Substitutions in a minibinder against a Bacillaceae NUDIX hydrolase

A phenylalanine, the second-to-last residue of the target, marked one edge of the binding site on this NUDIX hydrolase from Bacillaceae. Beside it lay a hydrophobic surface formed by a helix and strands, with a neighbouring glutamate and arginine at another edge. All structures and binding effects described here were computed and would need testing by experiment.

Target sequence: MRSRGSAVLIKNQSVALVKRVYSNHTYYVFPGGGVEKGETLEEATIREALEELNVDIRIERLLITIFYHGTQYFFLASILEGDIAIGKGNEYRDKERKRGTYEPMWIPLNQLPSIDVRPKEVRHYIKQIWRSFI

Starting binder, 70 residues: MDEESKKMLKDVKKLMKEKGFKVELPKNLTTEQLFALKFVLMAVKPKPEEVMEKKNKQLSKMIKKFEKQQ

Computed backbone of the complex, before any changes:
């Protein structure tokens, strides 16, 4: 698998992230996953948001591309239907991933500097835009 | 301007109207600057009128920073 699509969902001064706990370390990632056969990047991102967050989204624009273990595309998106399922995880979906928990949640944008959000480049980009406003 | 920038500007203006912002946009904003504005406008909460004065000042400050970059 070479390309991944991830969603940046912002709402009410917060961003949707998935909390991960692995080897006694807590970090946060954007919802997303690998492109499957017959999908575009946008279609994969929409599918992963539904699977991981239980929301239907619309892709607004490519925000940033990160080259790390393949190409990772991060799309600014908006929620069309649904609400993030707090306390539900998709940890059973991907047994090939390293062990840990998955917890989708809204994280206030002003908290981004104080938590381990990955990739750091995406956190930095979002933080810079938000800091320009506040 | 190109099609991406035109769509972004339209989205920014729509969001500003929906959320009650009353700030004039300069001409010749770059696509990246328009995107940053769209991002912020998508993120802000709907607020009562009494809070909008502060938000208008915040957006105006952001726009002034963009103008200095040109």
């Amino acid at each position: 698998m070479r390309s991944r699509g991830s969603a940046v969902l912002i709402k009410n001064q917060s961003v949707a992230l998935v909390k991960r706990v692995y080897s006694n370390h807590t970090y946060y990632v954007f919802p997303g996953g690998g492109v499957e056969k017959g999908e575009t990047l946008e279609e994969a991102t929409i599918r992963e948001a539904l699977e991981e967050l239980n929301v239907d989204i619309r892709i607004e624009r490519l925000l940033i591309t990160i080259f790390y273990h393949g190409t990772q595309y991060f799309f600014l998106a908006s929620i069309l239907e649904g609400d993030i399922a707090i306390g539900k995880g998709n940890e059973y979906r991907d047994k090939e991933r390293k062990r840990g928990t998955y917890e989708p949640m809204w994280i206030p944008l002003n908290q981004l500097p104080s938590i381990d959000v990955r990739p750091k480049e995406v956190r930095h980009y979002i933080k810079q835009i938000w800091r320009s406003f506040i | 301007m190109d099609e991406e920038s035109k769509k972004m500007l339209k989205d920014v203006k729509k969001l500003m109207k929906e959320k009650g912002f009353k700030v004039e946009l300069p001409k010749n904003l770059t696509t990246e600057q328009l995107f940053a504005l769209k991002f912020v406008l998508m993120a802000v909460k709907p607020k009562p009128e009494e809070v909008m004065e502060k938000k208008n000042k915040q957006l105006s400050k952001m726009i002034k920073k963009f103008e200095k970059q040109q």

The binder's second helix laid Phe35, Phe39, Val40, Met42 and Ala43 across the hydrophobic surface. Its first helix faced target Glu60 and Arg61, and its third faced target Phe133. Each design was compared with the parent sequence, meaning the best one up to that point.

The first design combined Ala36Lys and Gln58Asn and was a better predicted binder. In the second helix, Ala36 had only grazed target Ile129, whereas lysine rested against it, plausibly using the hydrocarbon part of its long side chain. In the third helix, the shorter Asn58 kept glutamine's contact with target Phe133. Binder Phe35 lost contact with target Tyr125. Both substitutions were carried forward, their separate contributions unknown.

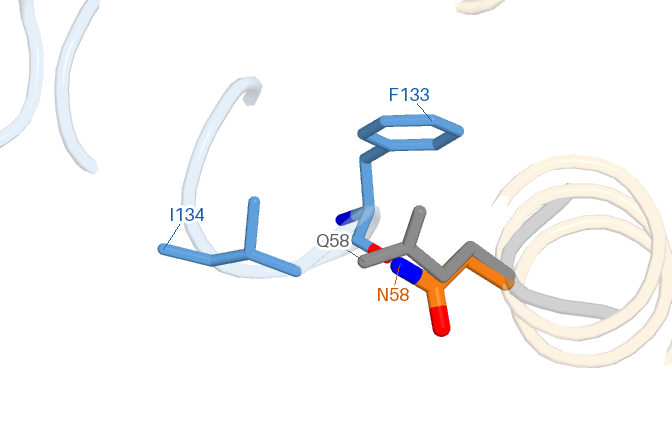
Gln58Asn near target Phe133 and Ile134, with the old side chain in gray, the new one in orange and target residues in blue. Dashes in these pictures mark polar contacts in a single prediction; the text goes by what most predictions agree on, which may be fewer bonds.

Glu32Arg with Ala43Leu was expected to hurt. Glu32, in the second helix, had formed a salt bridge with target Arg61 and a hydrogen bond to Tyr125, and arginine kept neither. Leu43 retained alanine's backbone hydrogen bonds to target Asn12 and Gln13 and reached Leu109, but binder Lys36 and Val40 lost contact with target Ile129 and Trp130, respectively. Either the charge reversal or the added bulk could have been responsible.

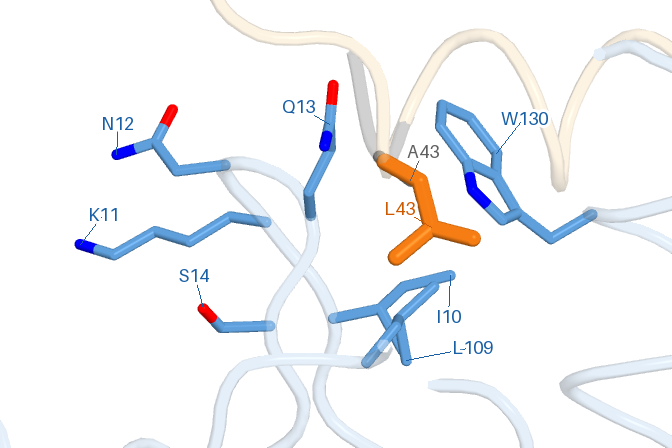
Ala43Leu with target Ile10, Asn12, Gln13, Leu109 and Trp130.

With Pro46Tyr and Asn58Leu, predicted affinity was lower. Pro46, in the loop after the second helix, had brushed target Asn12, while tyrosine found no lasting partner. Leu58 still lay against target Phe133, and binder Phe35 regained Tyr125. These contacts did not explain the decline, although losing proline may have loosened the loop.

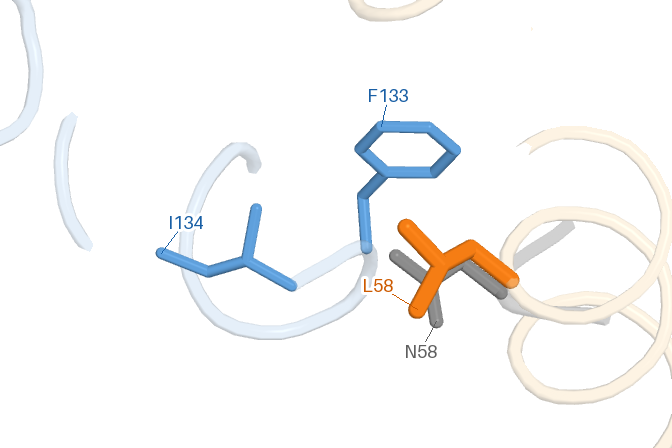
Asn58Leu beside target Phe133 and Ile134.

Phe39Met and Pro46Leu gave a much poorer predicted binder, which could not be placed reliably on the target. Phe39 had occupied the centre of the hydrophobic surface, among target Ile10, Leu63, Leu76, Ile126 and Ile129. Flexible methionine may have filled this space less well, but the loop proline had also been removed again.

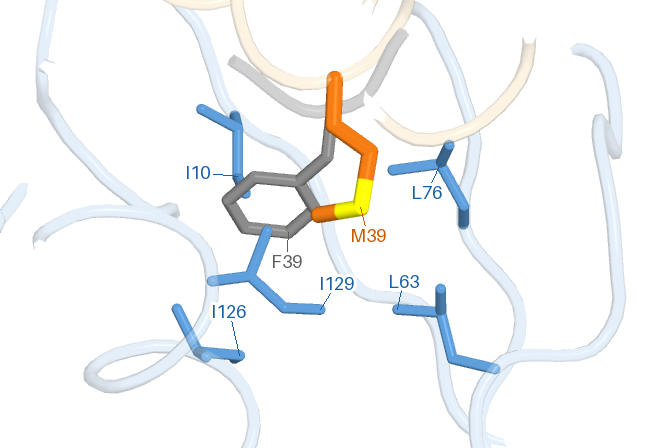
Phe39Met among target Ile10, Leu63, Leu76, Ile126 and Ile129.

The pairing of Thr31Ser and Val44Ser was expected to hurt. Position 31, in the second helix, only skimmed target Arg61 with either side chain. Val44, just past that helix, had leaned on target Trp130 and Phe133, whereas serine kept only a faint contact with Phe133. Binder Phe21 gained Phe133, and Lys45 lost target Gln13. A small polar group was probably a poor cover for these aromatic rings.

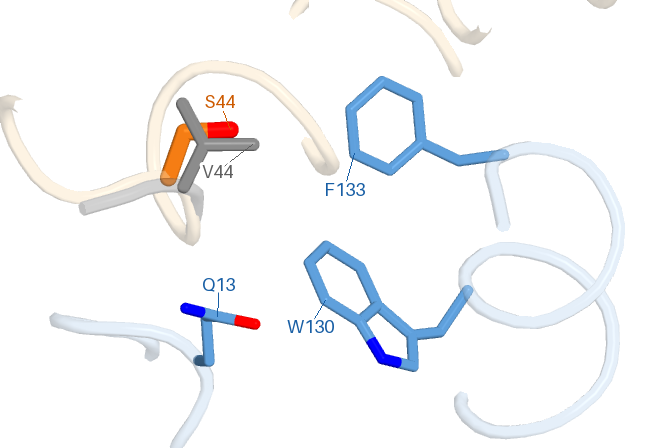
Val44Ser near target Gln13, Trp130 and Phe133.

Predicted affinity was higher with Asp11Glu and Phe35Leu. In the first helix, Asp11 had sat near the like charge of target Glu60, while the longer glutamate formed a salt bridge with Arg61. Leu35 kept the contacts with target Arg61 and Leu63 but gave up Leu76. Binder Lys36 gained target Tyr125 and Phe39 gained Leu109, although Glu32 lost its polar bonds, Ala43 lost Ile10, and Lys38 came near the positive Arg61. Trading repulsion for attraction at position 11 was a plausible benefit, and both substitutions entered the parent sequence.

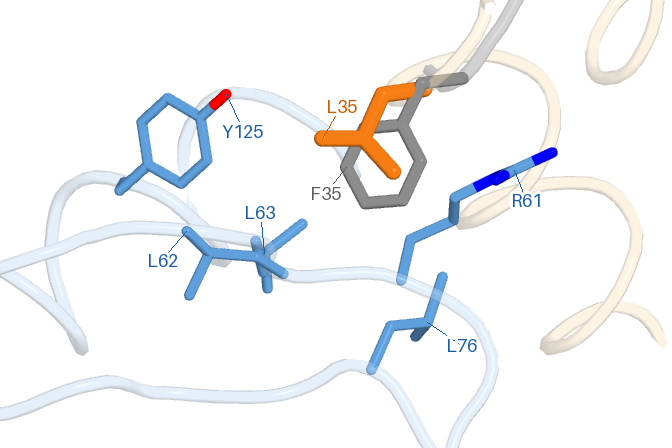
Phe35Leu with target Arg61, Leu62, Leu63, Leu76 and Tyr125.

Leu37Ile together with Lys55Arg produced a much better predicted binder. Position 37, in the second helix, had no persistent target contact before or after. In the third helix, Arg55 lay against target Phe133 as lysine had, while binder Val44 and Leu59 lost their close contact with that ring and Lys45 left target Gln13. Arginine's flat guanidinium group can stack on aromatic rings, but the contacts alone did not account for so large a gain. Both substitutions were kept.

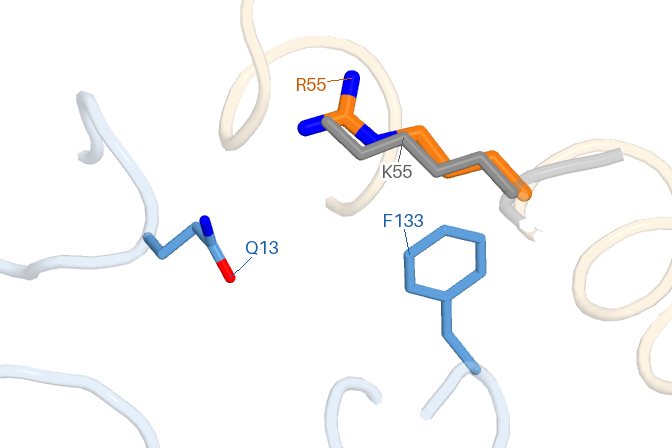
Lys55Arg near target Gln13 and Phe133.

Leu35Phe and Arg55Val were expected to hurt greatly, and the model gave no dependable binding arrangement. Leu35 had touched target Arg61 and Leu63, and Arg55 had covered Phe133. Earlier parents had accommodated Phe35, so suspicion fell more on the short valine, though neither substitution was tested alone in this background.

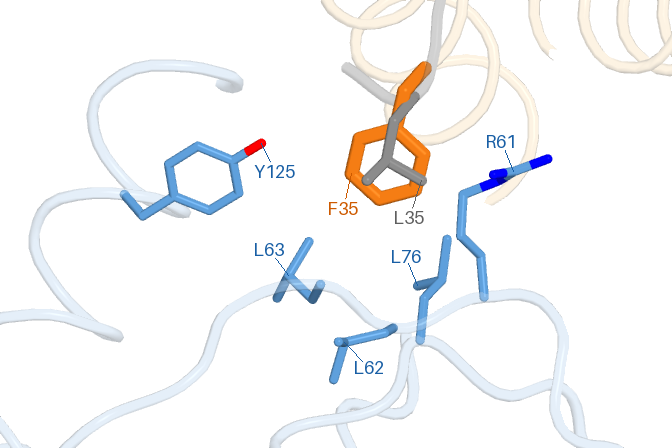
Leu35Phe beside target Arg61, Leu62, Leu63, Leu76 and Tyr125.

Glu4Asp with Phe39Leu left predicted affinity about the same. Asp4, in the first helix, preserved the salt bridge to target Arg61. Leu39 held on to target Ile10, Leu63 and Ile129, lost Leu109 and Ile126, and picked up Leu76. An aromatic ring thus seemed dispensable at this central position. The parent sequence stayed as it was.

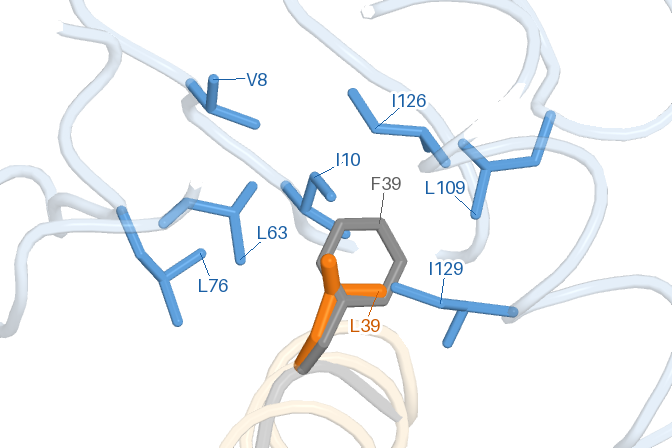
Phe39Leu among target Val8, Ile10, Leu63, Leu76, Leu109, Ile126 and Ile129.

Predicted affinity was far lower with Glu11Tyr and Ala43Met, and the binder's position became uncertain. Tyrosine removed a charge that had paired with target Arg61. Ala43 had sat against target Trp130 with its backbone bonded to Asn12 and Gln13, a close approach that methionine may have crowded.

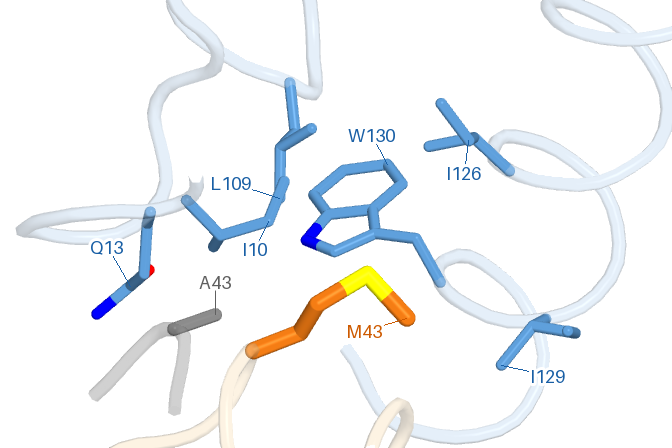
Ala43Met with target Ile10, Gln13, Leu109, Ile126, Ile129 and Trp130.

The design carrying Phe21Tyr and Asn58Thr was a much poorer predicted binder. Phe21, in the loop after the first helix, had rested on target Phe133, which tyrosine hardly reached. In this parent sequence, Asn58 hydrogen-bonded to the backbone of Phe133, whereas threonine touched the residue without that bond. Binder Arg55 also lost Phe133. Val44 and Leu59 regained it, but apparently did not compensate.

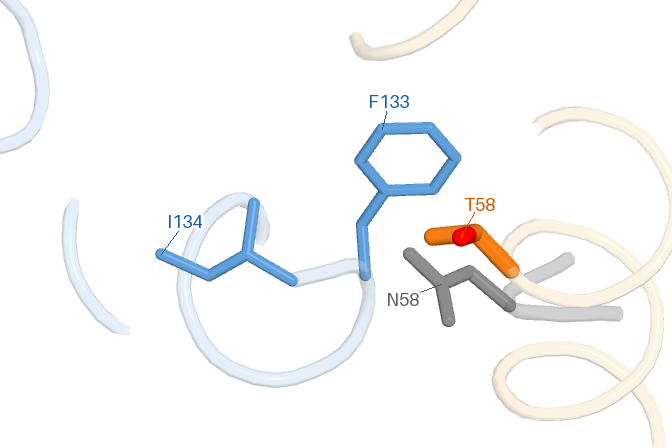
Asn58Thr beside target Phe133 and Ile134.

Glu11Gln plus Leu59Phe was expected to hurt substantially. Glutamine, similar in shape to glutamate but uncharged, lost the salt bridge to target Arg61. In the third helix, Phe59 pressed against target Phe133, which leucine had only grazed. Despite other new contacts, binder Arg55 lost that ring, Asn58 lost its hydrogen bond, and Val40 lost target Trp130. The larger side chain may have displaced useful neighbours.

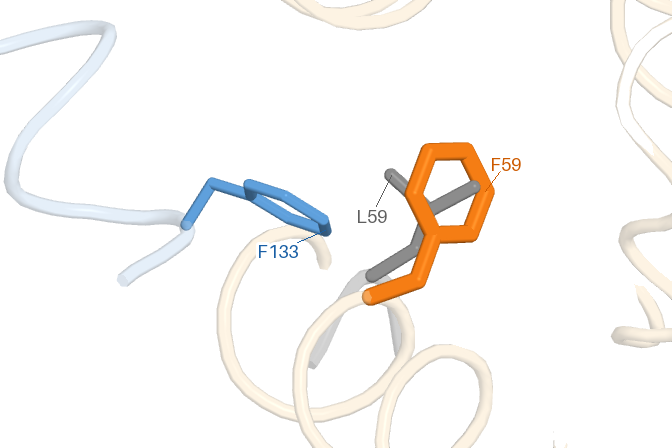
Leu59Phe next to target Phe133.

For Glu4Leu and Leu59Ala, predicted affinity was much lower, and no trustworthy complex emerged. Leucine could not replace the salt bridge from Glu4 to target Arg61. Leu59 had made little contact with target Phe133, so any cost of shortening it may have arisen within the binder's own fold.

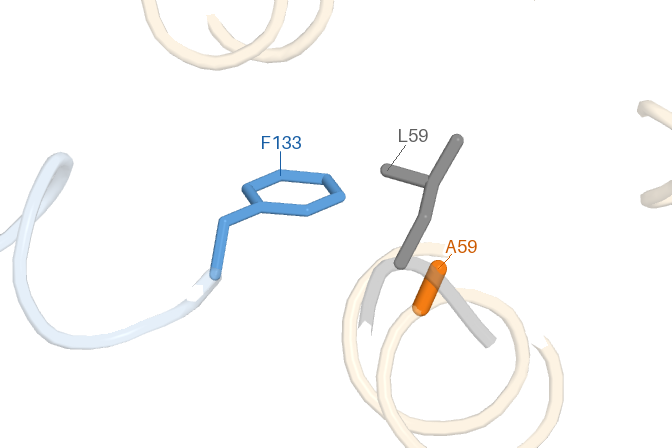
Leu59Ala next to target Phe133.

Glu11Ser and Lys36Arg made a far poorer predicted binder. Ser11 had no stable target contact in place of the bridge to Arg61. Arg36 kept lysine's contact with target Ile129 but lost Tyr125. Either loss could have mattered, although removing the acid at position 11 had again accompanied a steep decline.

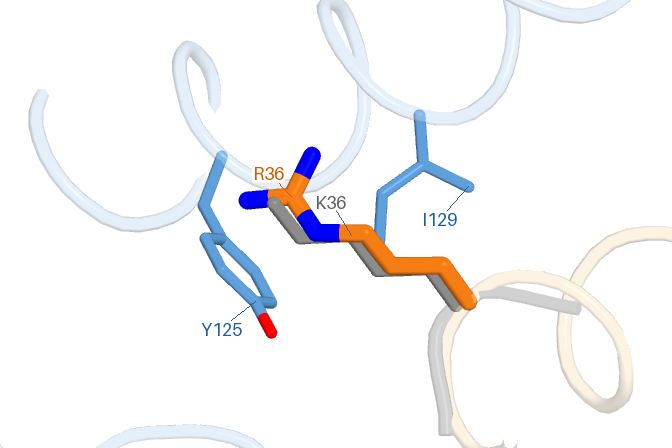
Lys36Arg near target Tyr125 and Ile129.

Leu35Tyr with Ala43Tyr was expected to hurt severely, leaving the binding mode unresolved. Large rings with polar hydroxyls replaced the leucine against target Arg61 and Leu63 and the alanine against Trp130. As with leucine and methionine at position 43, bulk may have obstructed the helix's close approach.

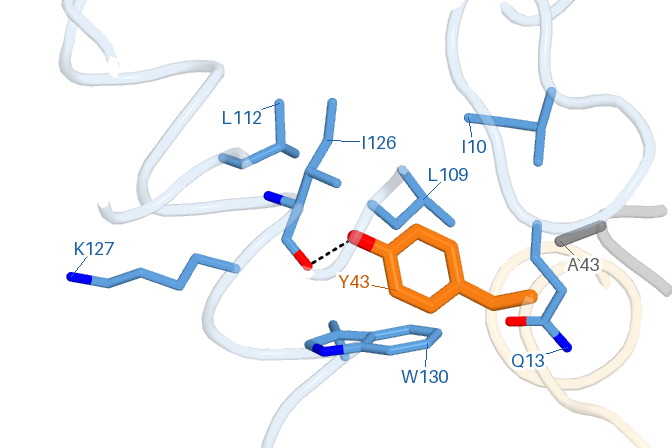
Ala43Tyr with target Ile10, Gln13, Leu109, Leu112, Ile126, Lys127 and Trp130.

Predicted affinity was far lower for Glu4Ser and Glu11Ile, with no convincing placement on the target. Both glutamates had formed salt bridges with target Arg61. Neither replacement carried a charge, which probably deprived the first helix of its electrostatic anchor.

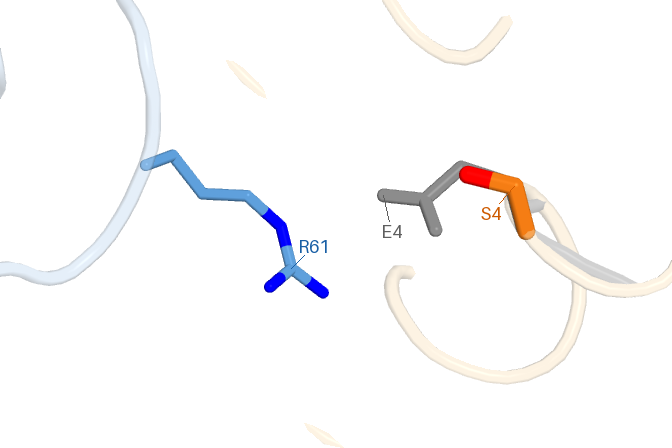
Glu4Ser near target Arg61, with the variant laid onto the earlier design's pose.

Glu4Tyr and Met42Tyr yielded a much poorer predicted binder. Tyr4 touched and hydrogen-bonded to target Arg61 in place of the salt bridge. In the second helix, Tyr42 kept methionine's contacts with target Glu60 and Leu76 and added a hydrogen bond to Glu60. Binder Leu59 gained target Phe133, while Val40 lost Trp130. The new neutral bonds apparently did not offset what was lost.

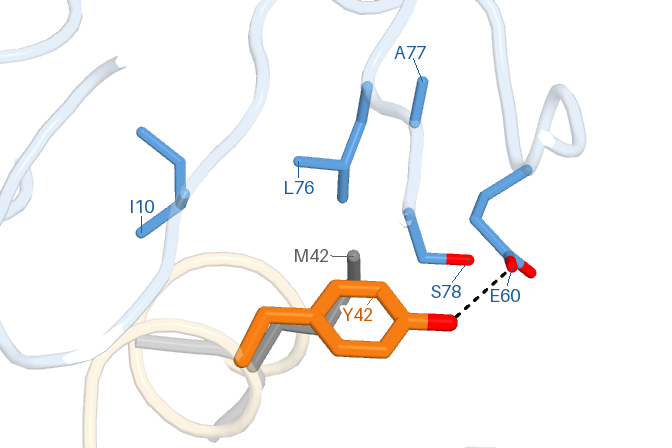
Met42Tyr with target Ile10, Glu60, Leu76, Ala77 and Ser78.

The best design overall carried Asp11Glu, Phe35Leu, Ala36Lys, Leu37Ile, Lys55Arg and Gln58Asn. It was a much better predicted binder than the starting sequence, and its interface was modelled with confidence.

Final binder: MDEESKKMLKEVKKLMKEKGFKVELPKNLTTEQLLKIKFVLMAVKPKPEEVMEKRNKNLSKMIKKFEKQQ

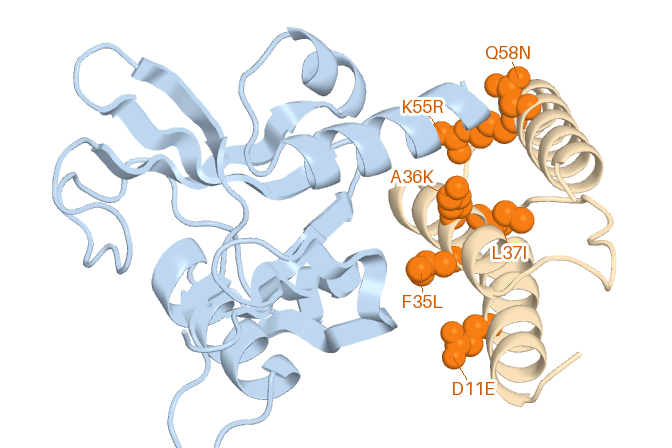
The final complex, with the target in pale blue, the binder in pale orange and side chains that differ from the start as orange spheres.

Because substitutions came in pairs, the preferences of this target remained inferences. At its charged edge, the predictions favored acids facing Arg61, with glutamate or aspartate at binder position 4 and glutamate at 11, while binder Lys38 paired with target Glu60. Across the hydrophobic surface, they favored Leu35, phenylalanine or leucine at 39, and Lys36 along target Tyr125 and Ile129, with Val40, Met42 and Val44 retained. Position 43 did best as a small alanine, its backbone bonded to target Asn12 and Gln13. Around target Phe133, the preferred arrangement was Phe21, Arg55 and Met62 in contact, with Asn58 bonding to the backbone. The predictions argued against neutral residues at 4 or 11, bulk at 43, serine at 44, and replacing Pro46 or Leu59, even where a substitution added contacts.